Minibinder mutations against a Chitinophagales ribosomal subunit interface protein

The starting design was a helical minibinder of 73 residues, modelled with its first and third helices against the strands and adjoining loops of a ribosomal subunit interface protein from Chitinophagales (possibly one domain of it).

Target sequence: MDIIIQSLGFKASDHLEGYIREKLGKLNPSEHVIRANVMLFQGPNRSTPNDYCEIRLEVPGNDHFVKEQSTQFEQSVDSAVNKLQQMLRKQKEKQVDHFQGRHN

Starting binder: SEEETDRQLEAIWDEFMAAADRGDLAAMRRVHDRLSRMLREGEYSDDDAEQMRKNLKIFREMIARVEYRQARQ

Predicted starting complex, target first:
């Protein structure tokens, strides 16, 4: 999996970039993830969660998008990766449901 | 005043993010263009102008990502 990290309007630390690569590296390898395009940016309001992480995950024949925000980038990354895992699981469940004819 | 400008920029940001969440490219482009006109036609502190330029870059990147996502559907 290729990981591309783009930070807009600030310079991401080596620690934050390493954290992102580690978390994305734990995505399920059976899904054949091609690339993760990570965009990091901050909103203007300091009194609310304003550290954004948007990830476009490229999987053969399909792309998944998540955008999360929190008070820290690491938390936004955690939330985004968790949602990507859920999206990958849901895609597998649709294949099983089609074969058995049940409805979700 | 700077307080009024901060509130305007927060409102514009929230409007843009809501449009992005629903995938409304036309609304996203209108908000981007409104902020661009404000920066071009108004008088702002160096700090506010820099924040406005940062916001416009973020808006352009998000527009491109929504365009990409919708083209693949």
């Amino acid at each position: 999996m290729d990981i591309i990290i783009q930070s807009l309007g600030f310079k991401a630390s080596d620690h934050l970039e390493g954290y992102i690569r580690e978390k994305l590296g734990k995505l399920n390898p059976s899904e054949h993830v091609i690339r993760a395009n990570v965009m990091l940016f901050q909103g203007p309001n300091r009194s609310t969660p304003n550290d954004y992480c948007e990830i476009r995950l490229e999987v053969p024949g399909n792309d998944h998008f998540v955008k999360e925000q929190s008070t820290q980038f690491e938390q936004s990354v955690d939330s985004a990766v968790n949602k990507l895992q859920q999206m990958l699981r849901k895609q597998k469940e649709k294949q099983v449901d089609h074969f058995q004819g049940r409805h979700n | 005043s700077e307080e009024e400008t901060d509130r305007q920029l927060e409102a514009i940001w929230d409007e843009f993010m809501a449009a992005a969440d629903r995938g409304d490219l036309a609304a996203m482009r209108r908000v981007h263009d409104r902020l661009s006109r404000m920066l071009r036609e108004g008088e702002y502190s160096d700090d506010d102008a820099e924040q406005m330029r940062k916001n416009l870059k973020i808006f352009r990147e998000m527009i491109a990502r929504v365009e990409y996502r919708q083209a693949r559907q």

On helix 1, W13 lay against target F41, Y52 and the loop around P44, while D21 paired with target K67. Helix 3 ran from I58, on target L8 and F41, to R72, paired with target D63. All structures here, like every gain, loss or unchanged result, are computational estimates rather than measurements. Each mutant was made from, and compared with, the baseline, meaning the best binder up to that point.

1. The first mutant combined W13F, R65Y and R69Y. W13 had hydrogen-bonded to target Y52, R65 had formed a salt bridge with target E54, and R69 had touched target F65. The predicted effect was negative. Y69 reached target R56, E58 and D63, but the hydrogen bond and salt bridge disappeared and the binder shifted, leaving no single mutation clearly responsible.

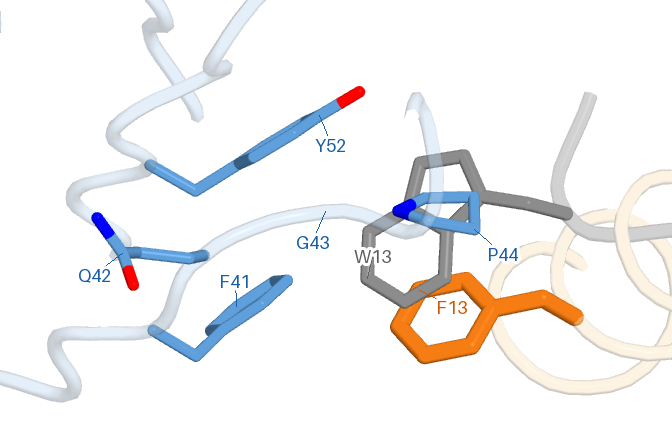
W13F beside target F41, P44 and Y52, with the old side chain gray, the new one orange and target residues blue, as in all close-ups. Throughout, dashed lines are the polar contacts of just the one model drawn; a bond that most other predictions lack is treated as absent in the text.

2. E61G removed a helix 3 side chain that rested on target L8 and M39. It was expected to hurt. Glycine only grazed L8, so lost packing and glycine's poor helix propensity were both plausible causes.

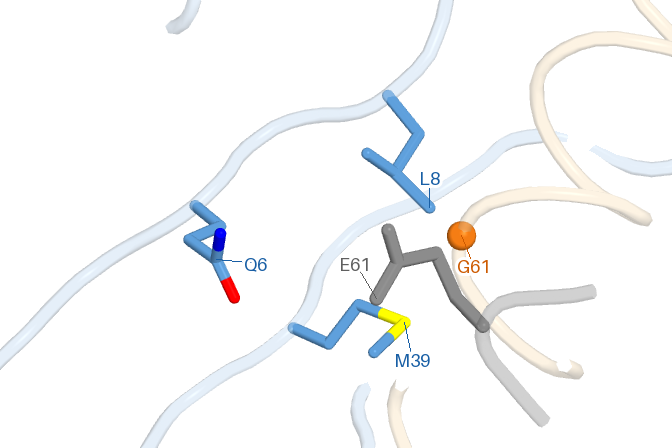
E61G near target Q6, L8 and M39.

3. E10D was paired with R69F, replacing residues that touched target N45 and F65, respectively. The pair was predicted to boost binding and became the baseline. D10 made little contact, whereas F69 lay across target N37, R56 and E58. An aromatic ring may have suited that polar surface better than an arginine close to the positive R56, though neither mutation was tested alone.

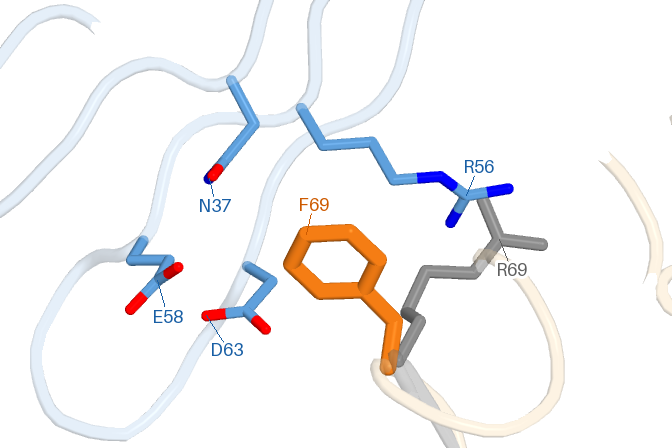
R69F with target N37, R56, E58 and D63, the old binder superposed on the new pose.

4. W13F alone replaced the indole that contacted target F41, G43, P44 and Y52. The predicted effect was strongly negative. Of these partners, F13 kept only P44. In this background, the smaller ring apparently could not span the patch, and it had no NH to donate to Y52.

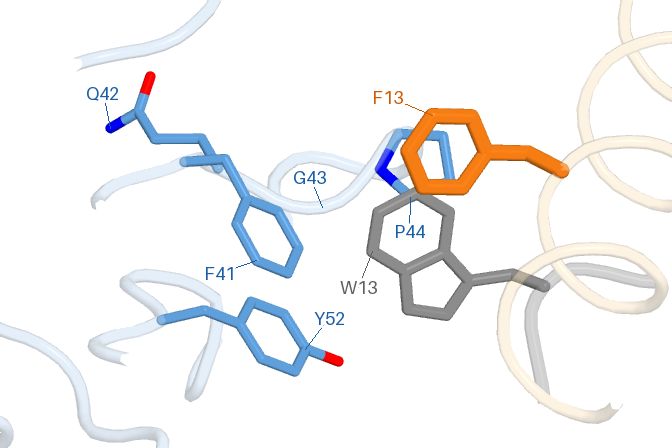
W13F against target F41, G43, P44 and Y52.

5. I58Q put an amide on helix 3 where isoleucine had sat against target L8 and F41. This was predicted to diminish binding sharply. Q58 hydrogen-bonded to the backbone of target Q42 but left both nonpolar partners, and binder W13 lost target Y52. The new bond was probably poor compensation for hydrophobic packing.

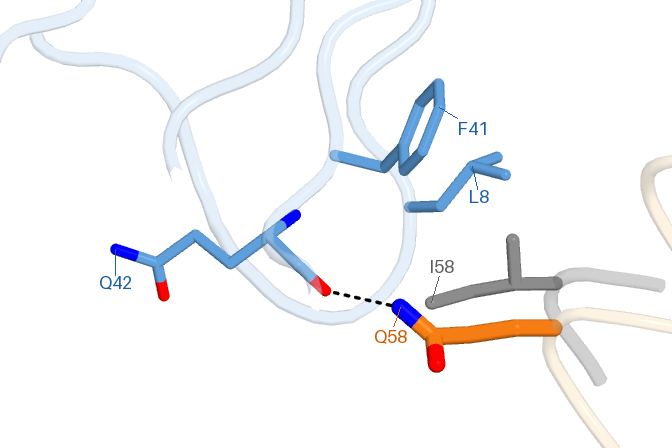
I58Q among target L8, F41 and Q42.

6. W13L, M17Y and R65T came together. W13 and M17 had shared target F41, while R65 had engaged target N37, M39 and E54. The combination was expected to hurt badly. No reliable binding arrangement emerged, so contacts could not explain the result.

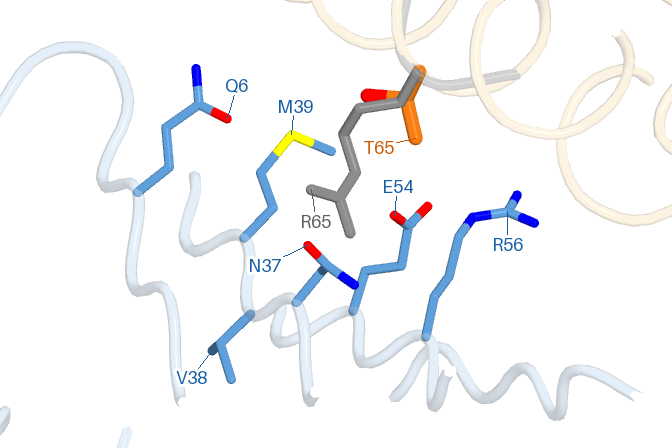
R65T near target N37, M39, E54 and R56, the mutant superposed on the baseline pose.

7. M62E introduced a charge on helix 3 where methionine had touched target M39, F41 and K67. Its predicted effect was positive, and it joined the baseline. E62 stayed against F41 and formed a salt bridge with K67, which probably outweighed having the acidic target E54 nearby.

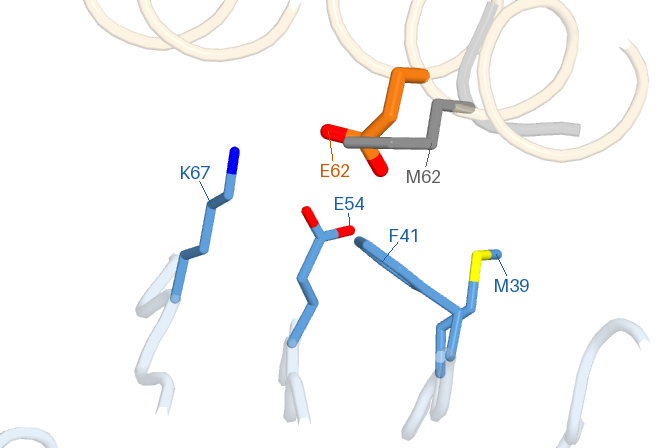
M62E with target M39, F41, E54 and K67.

8. I58F and E61G altered both binder residues resting on target L8, with I58 also touching target F41. Predicted binding was greatly diminished, and the complex could not be modelled with confidence. The ring may have been too bulky, but E61G had already been unfavorable by itself.

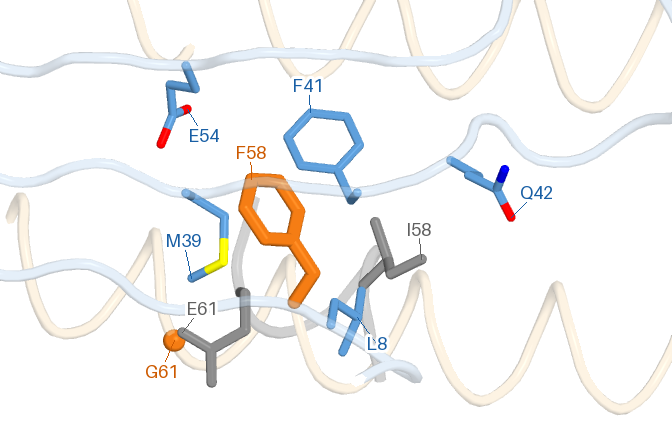
I58F and E61G near target L8, M39 and F41.

9. The same two neighbors of target L8 were changed by I58E and E61M. The predicted effect was strongly negative, again without a dependable pose. A carboxylate facing target L8 and F41 was a plausible cause, consistent with I58Q, although E61M could have contributed.

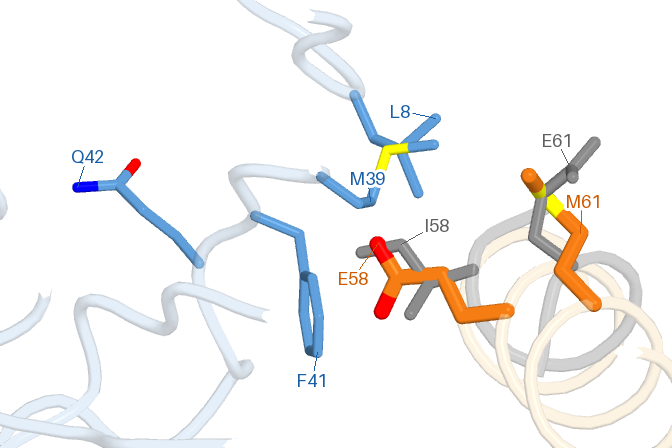
I58E and E61M near target L8, M39 and F41.

10. E62L replaced the glutamate that touched target F41 and paired with target K67. It was expected to hurt considerably. Leucine retained F41 but could not form the salt bridge, suggesting that nonpolar contact alone was insufficient here.

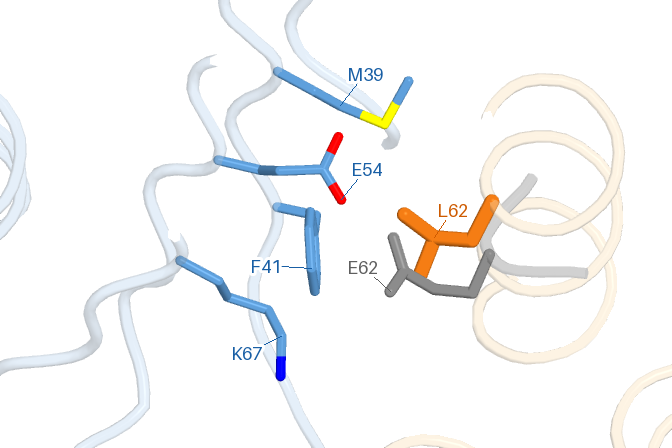
E62L beside target F41, E54 and K67.

11. Q51R, E61R and E62Q all fell on helix 3. Q51 had touched target P44, E61 target L8, and E62 target F41 and K67. Together they were predicted to diminish binding. R51 scarcely reached P44, while R61 and Q62 hydrogen-bonded to target Q6 and E54, respectively. Losing the K67 salt bridge may have outweighed those bonds, though the mutations were not separated.

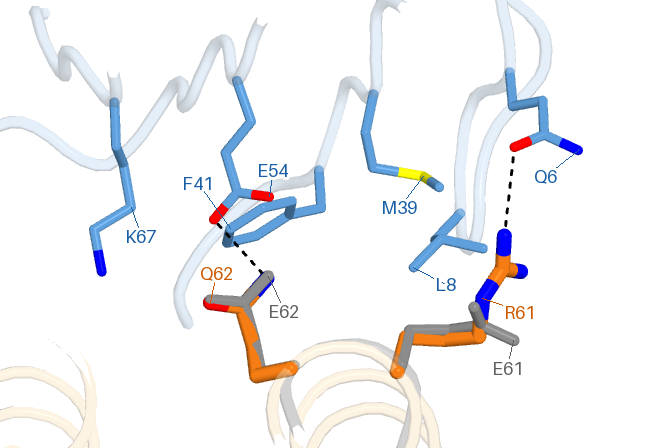
E62Q and E61R with target Q6, L8, E54 and K67.

12. E62T put a short, neutral side chain in place of the glutamate contacting target F41 and K67. The predicted effect was negative. T62 only brushed target F41 and E54, and seemed to lack both the reach and the charge needed for K67.

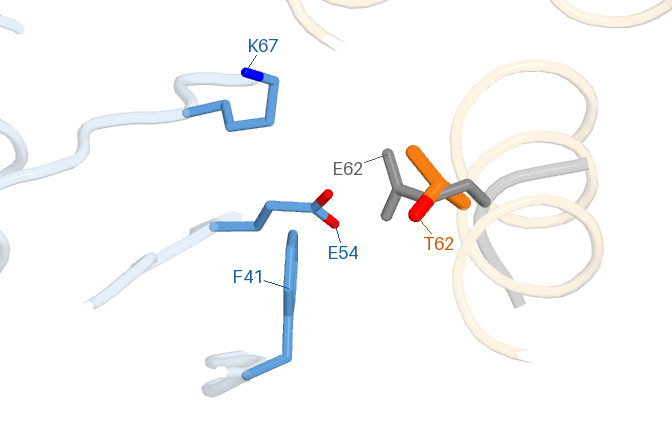
E62T near target F41, E54 and K67.

13. This mutant combined W13F, A20E and R65M. W13 had covered the target patch from F41 to P44 and bonded to Y52, A20 had barely reached target K67, and R65 had paired with target E54 while lying near K67. The set was expected to help, and all three mutations were carried forward.

E20 formed salt bridges with target R56 and K67, binder E62 switched from K67 to R56, and M65 settled on target N37, M39 and R56. F13 now retained target F41, G43, P44 and Y52, without the hydrogen bond. Better charge matching was a likely reason, but no mutation could be credited individually. Since W13F alone had been unfavorable, it may merely have been tolerated here.

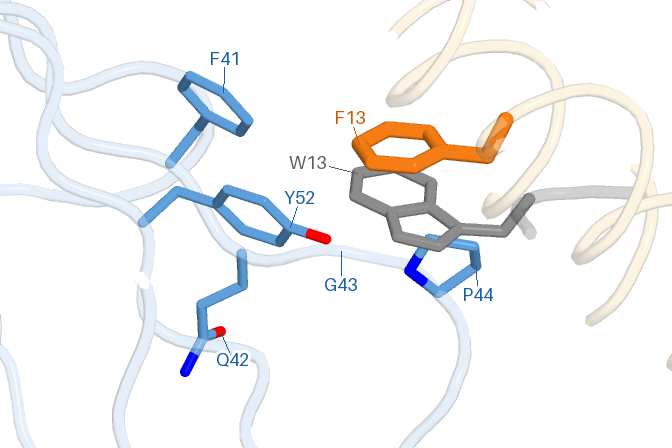
W13F with target F41, G43, P44 and Y52.

14. F69H exchanged the ring lying on target N37, R56, E58 and D63 for a smaller, polar one. The predicted effect was neutral, and the baseline stood. H69 stayed on R56 and E58 and hydrogen-bonded to N37 and D63, perhaps only recovering the cost of shedding water.

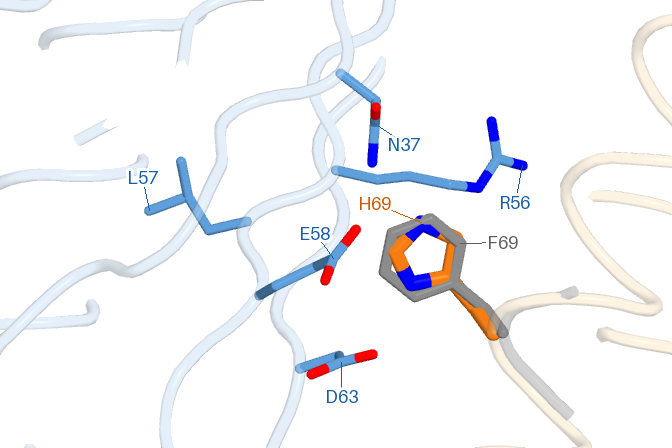
F69H against target N37, R56, E58 and D63.

15. F69Y added a hydroxyl to the same ring on target N37, R56, E58 and D63. It was expected neither to help nor to hurt appreciably, so F69 remained. Y69 kept similar packing and hydrogen-bonded to N37 and E58, suggesting that the flat ring mattered more than its polar groups.

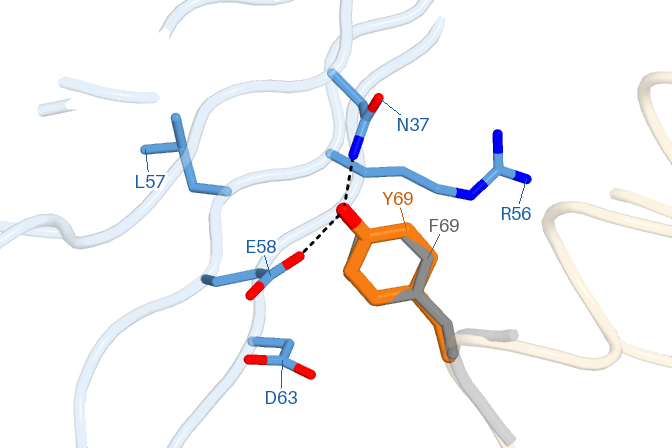
F69Y against target N37, R56, E58 and D63.

16. M65Y replaced the flexible side chain lying on target N37, M39 and R56. It was predicted to diminish binding substantially. Y65 gained a hydrogen bond to target Q6 but left R56, and binder F69 lost target D63. A rigid ring probably fitted this spot less well than methionine.

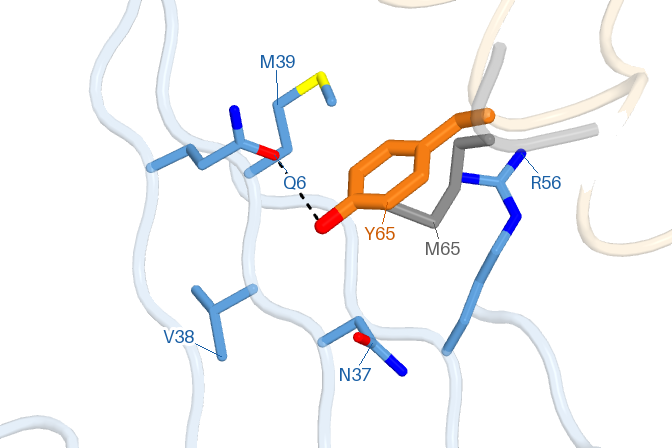
M65Y with target Q6, N37, M39 and R56.

17. D10N and E20K removed two acids from helix 1, one touching target N45 and the other bridging target R56 and K67. The pair was expected to hurt. N10 added a hydrogen bond to the N45 backbone. K20 paired with target E54 but faced the positive R56 and K67, making charge reversal the likelier cause.

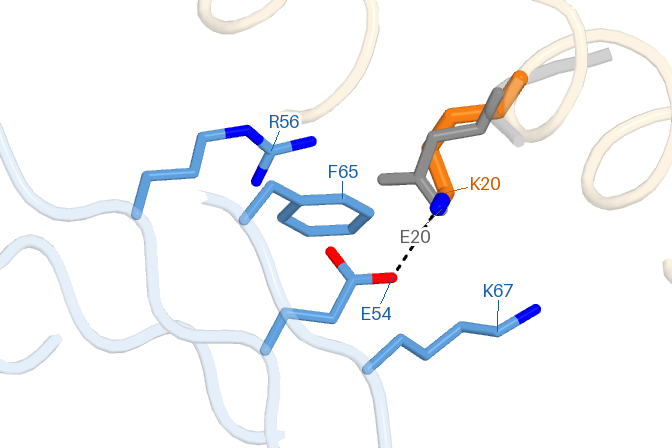
E20K among target E54, R56, F65 and K67.

18. L9F, E20Y and F69Y were combined. L9 had skimmed target P44, E20 had paired with target R56 and K67, and F69 had covered target N37, R56, E58 and D63. The predicted effect was strongly negative. F9 remained peripheral, while Y20 hydrogen-bonded to target E54 and R56 but could form no salt bridges. Binder E62 also lost its pairing with R56. Because F69Y alone had been neutral, E20Y was the main suspect, though L9F was not excluded.

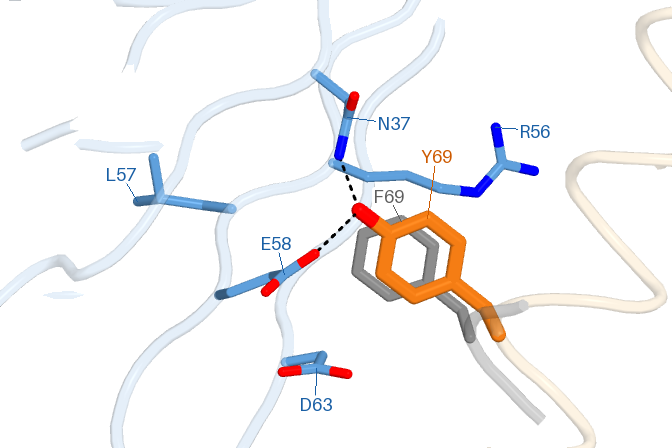
F69Y beside target N37, R56, E58 and D63.

Mutant 13 was the best design overall, carrying E10D, W13F, A20E, M62E, R65M and R69F. Its interface was modelled with confidence, and its predicted binding was far better than that of the starting design.

Final binder: SEEETDRQLDAIFDEFMAAEDRGDLAAMRRVHDRLSRMLREGEYSDDDAEQMRKNLKIFREEIAMVEYFQARQ

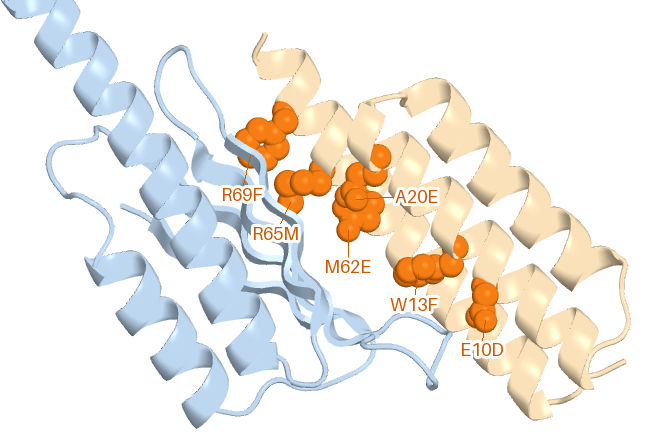
The final complex, with the target pale blue, the binder pale orange and side chains that differ from the start as orange spheres.

The predictions favored a binder that covered the target's nonpolar patch and offered acids to its basic residues. Binder position 58 did best as isoleucine on target L8 and F41, with E61 beside it also resting on L8. Position 13 called for an aromatic ring against target F41, P44 and Y52, although phenylalanine held up only alongside A20E and R65M. Glutamates at binder positions 20 and 62, together with D21, complemented target R56 and K67. Along the rest of helix 3, the models favored flexible methionine at 65 over target N37 and M39, and accepted phenylalanine, histidine or tyrosine at 69 over target R56 and E58.

The predictions argued against polar residues at binder position 58, glycine at 61, tyrosine at 65 and removing the negative charge at 20 or 62. New hydrogen bonds repeatedly brought no predicted gain when they came at the expense of packing or a salt bridge.